# Substitutions in a nanobody modelled against a Lactobacillus peptidase domain

An arginine on a strand of the target lies among two loops of the starting nanobody, at a site it shares with a tryptophan and two phenylalanines. The target is a peptidase S24/S26A/S26B/S26C domain-containing protein from Lactobacillus sp. XA3, and the binder is a 122-residue VHH. All structures and all effects of sequence changes are computed predictions, not measurements.

Target sequence: MRKHAGDKEIIVTYINGESMNRIMPNHSLIAIKKCTSVKDLRDGDIVAFKDAEQMCVKEFFNDFQSRTFSFSPNSADKSLTPVIYRWEDTKNIKIIGKVVICVVNF

Starting binder sequence: QVQLQESGGGLVQPGGSLTLSCAASGYTISDRNLGWFRQAPGKENEGVAAIIASLDIATYADSVKGRFTISRDNAKDTVYLRMNSLKPEDTAIYYCASSTDDGSPPDGFGYWGQGTQVTVSS

Modelled complex:
């Protein structure tokens, strides 16, 4: 479901994957508040973004020491690794928005 | 030959304001990532604010967002940190940092100042 409400648009979709399965099980319904800039993000925000044309949901951190943004999994699958972008490459990050609601069915 | 020199530190009461300056010499700052870092006694060096050159935006640590503002004056090759609503936990040595022309080191900043002390105490 998509609203036409300018830059405050909400996107509703299902999680497809295991990258955040410690807090959001696969196939959970999520609401994403649209944003497109890393400056709107805070450490710990759960972010939907495109990586290689695939929507990913991961936890955001800005590492000033290394000059990187990282999108880290929160998953029982320890083989999953962060997606890391250098500050120099941040125009390649296709941010969709912040996850603000997750509906988990028991 | 490249130098960054901080100034403007000092003692200030809680709720007060300071503006730090960082004068660059030996290069120009206009295309550089620019940052302010701080280190409190017994703590790790932490990033406070930065200008990300590739995006031409400022970014801030969550602990200072809304209170601190990074800016620059390219004509003077000077970086600023305006600090408002200061708290005792802001007490630290503040360092200015800049990326290098060749991007070295790839995982950090290549140019650093000597630091300036900011003390927030009543």
């Amino acid at each position: 479901m998509r609203k036409h409400a300018g830059d405050k648009e909400i996107i509703v979709t299902y999680i497809n994957g295991e990258s955040m399965n410690r807090i959001m099980p696969n196939h959970s319904l999520i609401a994403i508040k649209k944003c497109t800039s890393v400056k709107d993000l805070r450490d710990g925000d759960i972010v939907a973004f495109k990586d290689a044309e695939q929507m990913c949901v991961k936890e955001f951190f800005n590492d000033f020491q290394s000059r990187t943004f990282s999108f880290s999994p929160n998953s029982a699958d320890k083989s999953l690794t962060p997606v890391i972008y250098r500050w120099e490459d941040t125009k390649n990050i296709k941010i969709i928005g912040k996850v603000v609601i997750c509906v988990v069915n028991f | 030959q490249v130098q960054l020199q901080e100034s403007g530190g000092g003692l200030v009461q809680p709720g007060g304001s300071l503006t730090l300056s960082c004068a660059a010499s030996g290069y120009t700052i206009s295309d550089r990532n620019l940052g302010w870092f701080r280190q409190a006694p017994g703590k790790e060096n932490e990033g406070v604010a930065a200008i990300i050159a590739s995006l031409d935006i400022a970014t801030y640590a969550d602990s200072v967002k809304g209170r601190f503002t990074i800016s620059r004056d390219n004509a003077k090759d000077t970086v600023y940190l305006r600090m408002n609503s200061l708290k005792p936990e802001d007490t630290a040595i503040y360092y200015c940092a800049s990326s290098t022309d060749d991007g070295s080191p790839p995982d950090g900043f290549g140019y650093w100042g000597q630091g300036t002390q900011v003390t927030v105490s009543s």

Numbering is sequential along each chain and follows no antibody scheme. In the starting model, binder N33 (CDR1) and F109 (CDR3) rest against target R67, which also forms hydrogen bonds with the CDR3 backbone. CDR2 covers target F64, F69 and W87. Substitutions are always in the binder, and each variant is compared with its parent sequence, the best design at that point.

## 1. I52G and D107S

There is reason to expect that I52G with D107S makes binding to the target much weaker. In the parent sequence, binder I52 (CDR2) lies against target F69 and W87, and binder D107 (CDR3) against target S66. The variant cannot be placed reliably on the target. Glycine may leave the aromatic rings uncovered or loosen CDR2, but its effect cannot be separated from that of D107S. Neither substitution is kept.

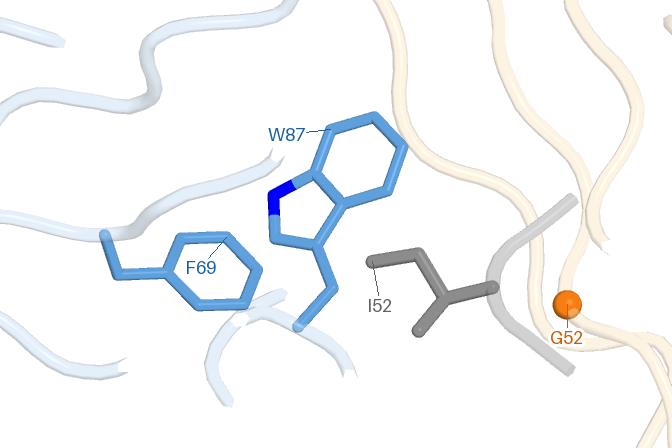
I52G laid onto the parent pose near target F69 and W87, with the old side chain in gray, the new in orange and target residues in blue. Each close-up shows one of several predicted models, with close polar atoms joined by dashes; the text counts only contacts that most of the models share.

## 2. N33E and F109W

If the binder is given N33E and F109W, it will likely bind the target better. Binder N33 touches target R67 and hydrogen-bonds to target E88. Glutamate trades that bond for a salt bridge with R67 and also meets target W87.

Binder W109 keeps the phenylalanine's contacts with target R67 and W87, reaches target Q65, and hydrogen-bonds to the backbone of target F64. An indole has an NH to donate, which a phenyl ring lacks. Either the charge pairing or the larger, bonding ring could explain the gain. Both substitutions enter the parent sequence.

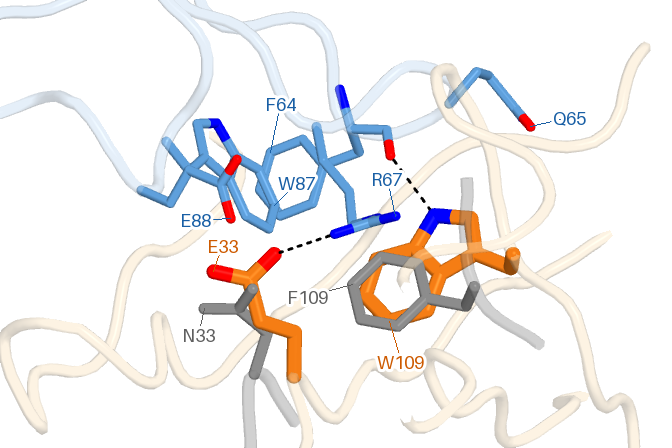
F109W and N33E with target F64, Q65, R67, W87 and E88.

## 3. D31N, P105G and W109F

As a result of D31N, P105G and W109F, much of the predicted affinity is lost. In the parent, binder D31 has no stable target contact, while the backbone of binder P105 bonds to target R67. No dependable pose emerges for the variant. Replacing rigid proline with glycine may unsettle CDR3, and phenylalanine cannot donate the indole's bond to target F64. The parent sequence stands.

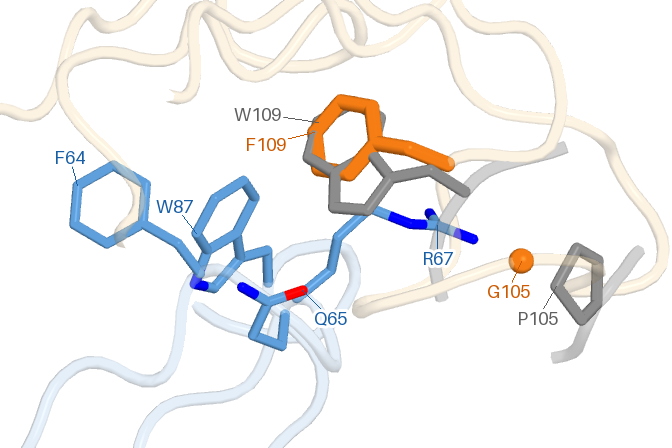
W109F and P105G laid onto the parent pose, with target F64, Q65, R67 and W87.

## 4. I52R, S54G and T59Q

The combination of I52R, S54G and T59Q can be expected to make binding far weaker. In the parent's CDR2, I52 meets target F69 and W87, S54 meets target E88, and T59 bonds to target N62 while touching F64 and W87. The new contacts are uncertain, but long charged or polar side chains plausibly suit this aromatic surface poorly. The variant is dropped.

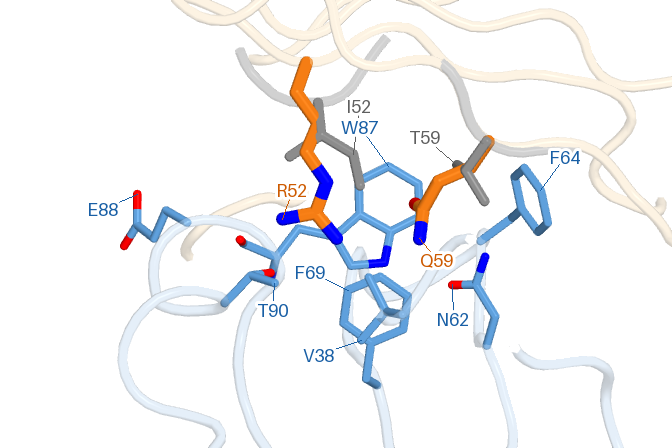
T59Q and I52R laid onto the parent pose, with target V38, N62, F64, F69, W87, E88 and T90.

## 5. E33N, L55D and W109N

Given E33N, L55D and W109N, the binder will likely bind much worse. These remove the charge that pairs with target R67, the leucine resting on target T90, and the ring spanning target Q65, R67 and W87. With no trustworthy pose for the variant, the loss cannot be assigned to any one of them. None is retained.

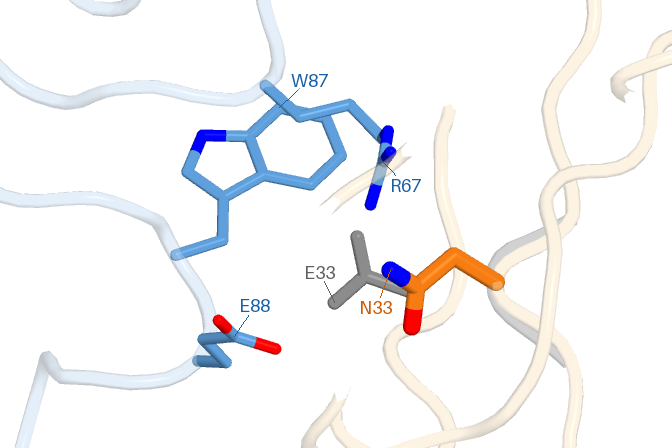
E33N laid onto the parent pose, with target R67, W87 and E88.

## 6. P105G and G108K

As a result of P105G and G108K, modelled affinity falls sharply. Both parent residues hydrogen-bond to target R67 through their backbones, and the variant has no well-defined placement. Proline restricts a backbone, whereas glycine permits turns that other residues resist, so either substitution may alter the loop shape that holds the arginine. The parent sequence is unchanged.

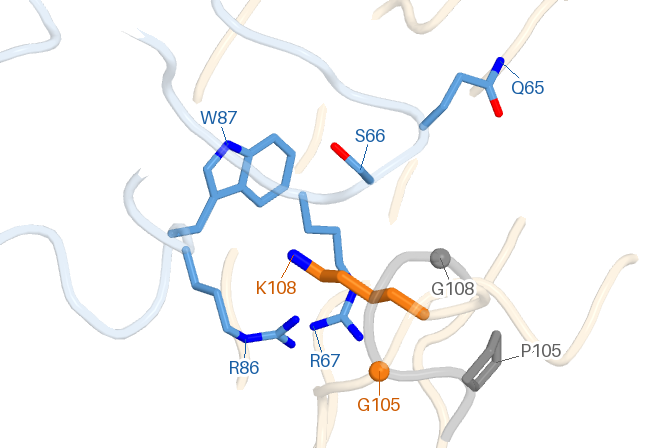
G108K and P105G laid onto the parent pose, with target Q65, S66, R67, R86 and W87.

## 7. R32K, E33N and W109F

There is reason to expect that R32K, E33N and W109F together make binding weaker. Binder position 32 has no lasting target contact before or after. Binder N33 regains its bond to target E88 but lacks the salt bridge to target R67. Binder F109 still touches target R67 and W87 but loses Q65 and the bond to F64. This mirrors variant 2 and supports the acid and the indole as a pair, so both stay and R32K is discarded.

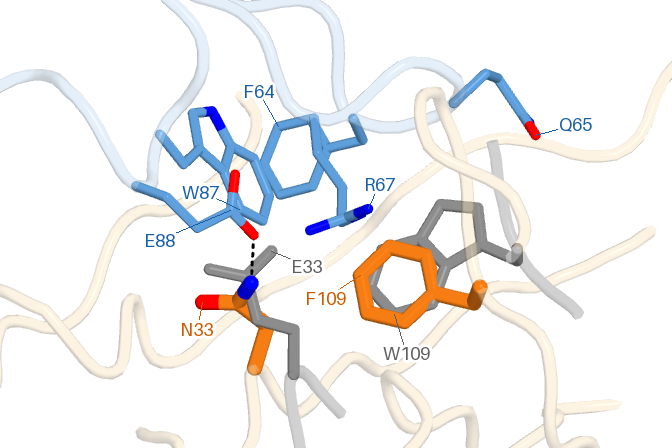
W109F and E33N with target F64, Q65, R67, W87 and E88.

## 8. E33N, P106D and W109F

If the binder is given E33N, P106D and W109F, it will likely bind far worse. The same two reversions again remove the partners of target R67 and the F64 backbone, and this time no reliable pose remains. Binder P106 only grazes target R67 and R86, so its contacts do not explain why the loss exceeds that of variant 7. The variant is set aside.

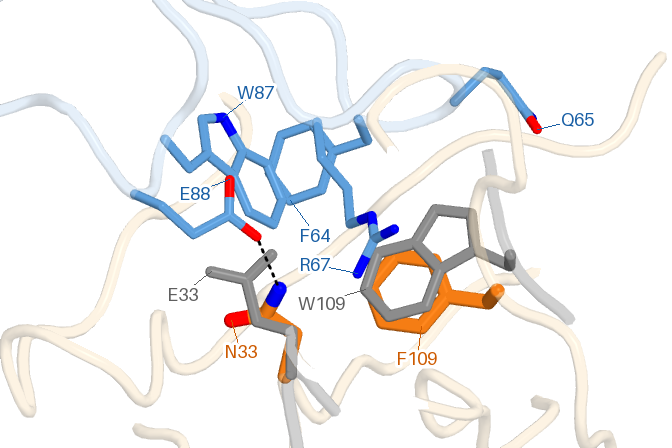
W109F and E33N beside target F64, Q65, R67, W87 and E88.

## 9. E33R, T59W and S99W

With E33R, T59W and S99W, a large loss of affinity is predicted. E33R puts a positive charge where the parent pairs an acid with target R67. Tryptophans replace binder T59, which meets target N62, F64 and W87, and binder S99, which brushes target R67. Repulsion and crowding are both plausible, although the pose is too uncertain to show either. None of the three is carried forward.

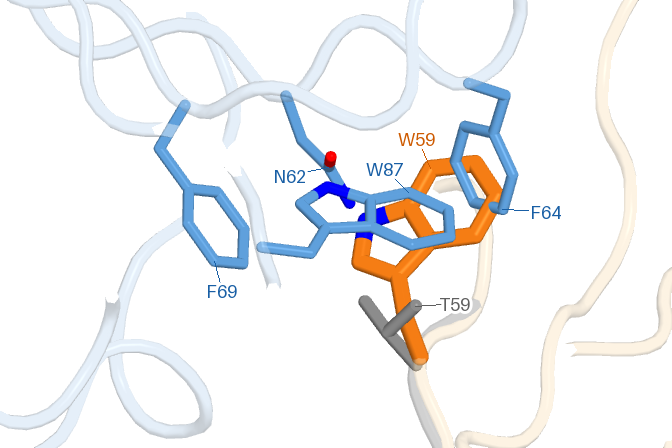
T59W laid onto the parent pose, with target N62, F64, F69 and W87.

## 10. E33L and P105G

E33L with P105G can be expected to make binding much weaker. Both parent residues hold target R67, the glutamate by a salt bridge and the proline through its backbone. Leucine offers no charge and glycine may loosen CDR3, so the arginine could lose two supports at once. The variant has no clear binding mode and is not adopted.

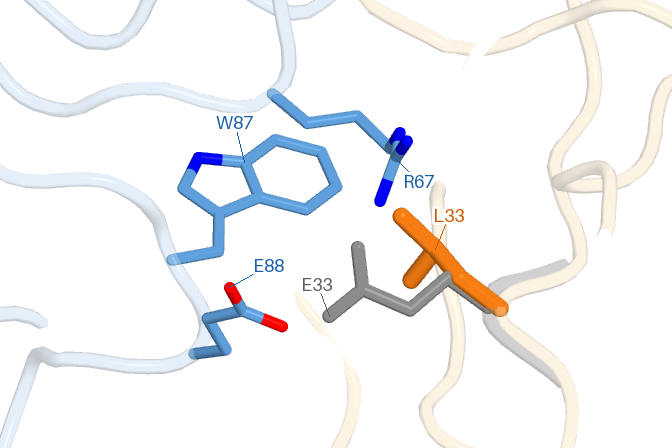
E33L laid onto the parent pose, with target R67, W87 and E88.

## 11. G103V and G108N

Given G103V and G108N, the binder will likely bind much worse. In the parent, binder G103 lightly touches target R67, and the backbone of binder G108 bonds to it. The variant cannot be positioned with confidence. As in variant 6, added side chains may crowd the loop or disfavor a turn that glycine allows. Both glycines remain.

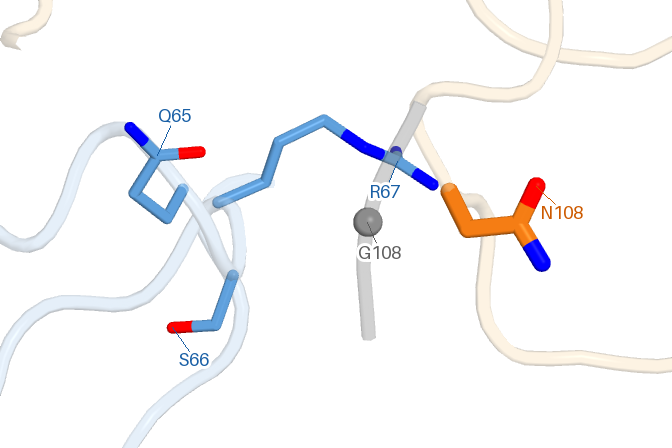
G108N laid onto the parent pose, with target Q65, S66 and R67.

## 12. I57F and T59I

As a result of I57F and T59I, predicted affinity is gained. Binder I57 has no consistent contact, whereas F57 reaches V38 and K39 on a target helix. Binder I59 gives up the threonine's hydrogen bond to target N62 and its contact with W87, and lies against target N62, F64 and F69. Wider nonpolar coverage by CDR2 probably outweighs the lost bond, though neither substitution is tested alone. Both join the parent sequence.

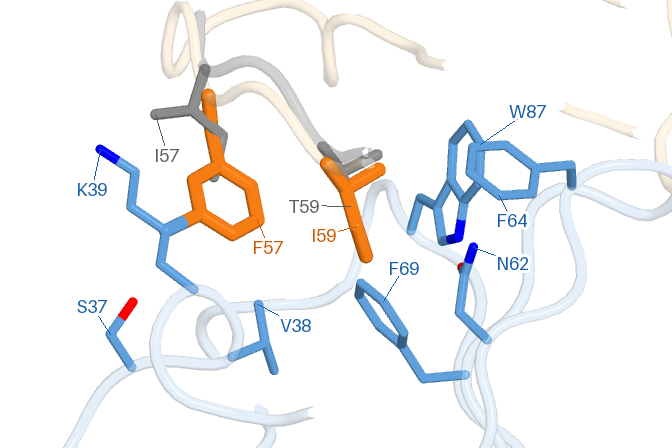
T59I and I57F with target S37, V38, K39, N62, F64, F69 and W87.

## 13. A53S and D107E

There is reason to expect that A53S with D107E makes binding neither stronger nor weaker. Binder position 53 has no persistent contact as either residue. Binder E107 loses the aspartate's contact with target S66, which suggests that this contact contributes little. The parent sequence is retained.

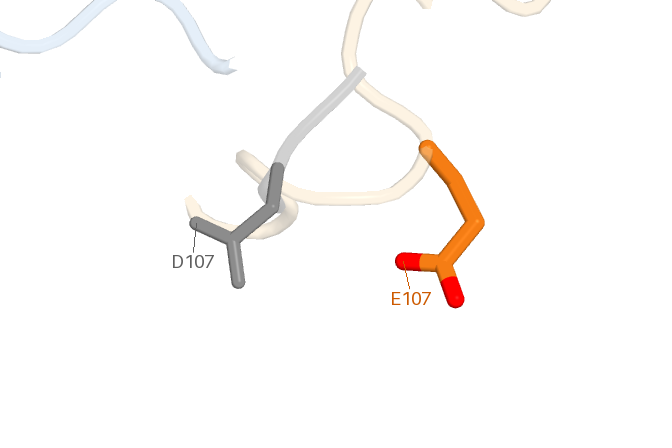
D107E with the parent binder laid onto the new pose, and no target residue near enough to draw.

## 14. F57L and P106G

If the binder is given F57L and P106G, it will likely bind about as well as before. Binder L57 keeps target K39 but not V38. Binder G106 loses the backbone bond that P106 makes to target R86 in this parent, and only skims target S66 and R67.

Elsewhere, binder I59 shifts from target N62 to W87, and binder G103 loses a backbone bond to target R67. Binder D62 exchanges its salt bridge with target R42 for hydrogen bonds to R42 and D43. These changes may roughly cancel, and the variant is not kept.

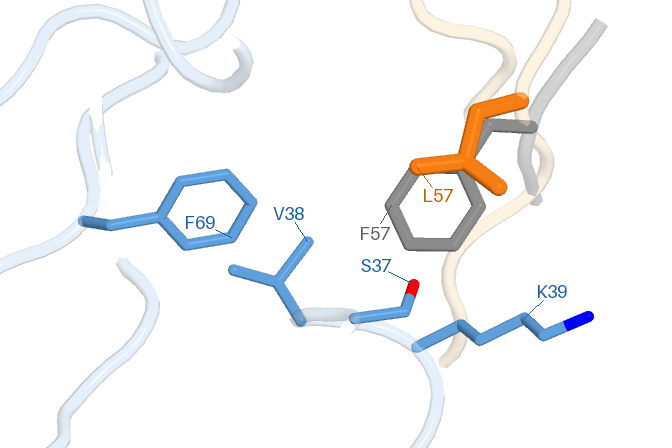
F57L with target S37, V38, K39 and F69.

## 15. F57L and P106E

As a result of F57L and P106E, computed affinity is essentially neither gained nor lost. Binder L57 again touches only target K39, and binder E106 has no stable contact. Binder I59 again moves from target N62 to W87, and binder D62 adds a bond to the backbone of target D43. Binder P105 loses its bond to target R67 but meets target R86. Leucine therefore appears adequate at binder position 57, and proline dispensable at 106 in this background. The parent sequence stays.

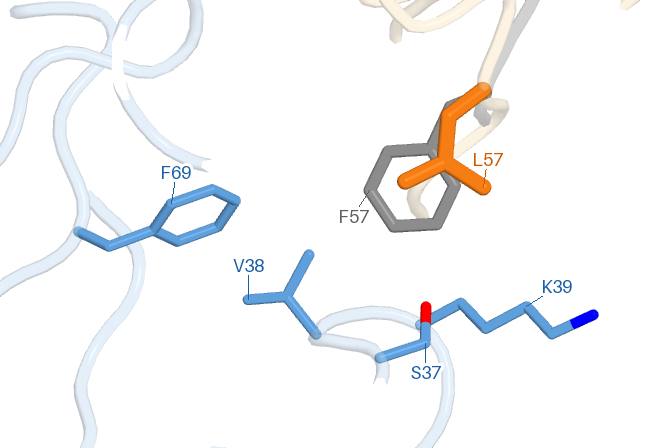
F57L beside target S37, V38, K39 and F69.

## 16. E33D, I52A and S54A

E33D, I52A and S54A together can be expected to make binding stronger. In the current parent, binder E33 touches target R67 without a salt bridge, and the shorter D33 restores that pairing. Binder A52 keeps target W87 but releases F69, which binder L55 now covers. Binder A54 meets target E88, where the serine has no firm contact.

Binder I59 also shifts from target N62 to W87, and binder G103 loses its bond to target R67. A better-placed charge or a closer fit of the smaller CDR2 side chains could account for the gain. All three substitutions are carried forward.

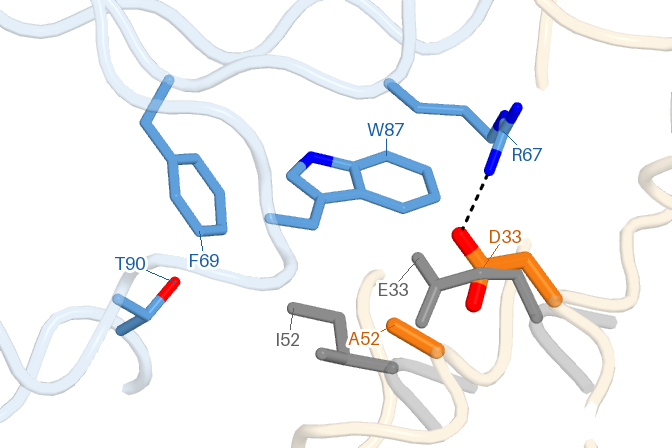
E33D and I52A with target R67, F69, W87 and T90.

## 17. D33Y and F57Q

Given D33Y and F57Q, the binder will likely bind far worse. Tyrosine replaces the acid paired with target R67 by a bulky neutral ring, and glutamine replaces the ring on target V38 and K39 by a polar chain. No credible pose is obtained. Loss of the charge is a reasonable explanation, given the other variants at binder position 33, but F57Q may contribute. Neither is kept.

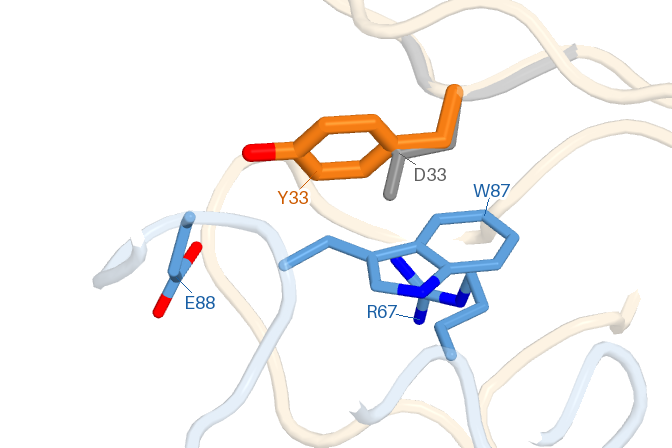
D33Y laid onto the parent pose, with target R67, W87 and E88.

## The resulting design

Variant 16 is the best overall. It differs from the start by N33D, I52A, S54A, I57F, T59I and F109W and is predicted to bind far better, although its modelled interface is only moderately certain.

Final binder sequence: QVQLQESGGGLVQPGGSLTLSCAASGYTISDRDLGWFRQAPGKENEGVAAIAAALDFAIYADSVKGRFTISRDNAKDTVYLRMNSLKPEDTAIYYCASSTDDGSPPDGWGYWGQGTQVTVSS

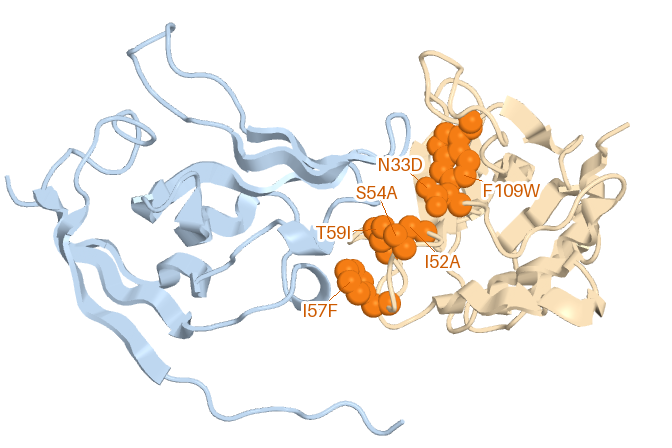
The whole final complex, with the target in pale blue, the binder in pale orange and side chains that differ from the start as orange spheres.

## What the target asks of a binder

The predictions favor surrounding target R67 with an acid at binder position 33, a tryptophan at 109 that also bonds to the backbone of target F64, and a CDR3 backbone bond from G108. Over target F64, F69 and W87, they favor a nonpolar binder surface made of framework F37, small A50 and A52, and aliphatic L55 and I59. Phenylalanine or leucine at binder position 57 extends this surface to the helix bearing target K39. Binder D62 pairs with target R42, but is never varied.

Binder positions 53, 106 and 107 appear to tolerate some change. The predictions disfavor variants that remove the acid at 33, replace P105 or the glycines at 103 and 108, or carry glycine or arginine at 52, aspartate at 55, glutamine at 57 or 59, or tryptophan at 59 or 99. Because every variant combines substitutions, these preferences are inferred from groups of changes. Together they point to a binder that pairs the target's arginine, preserves the CDR3 shape around it, and covers the neighboring aromatic rings with nonpolar side chains.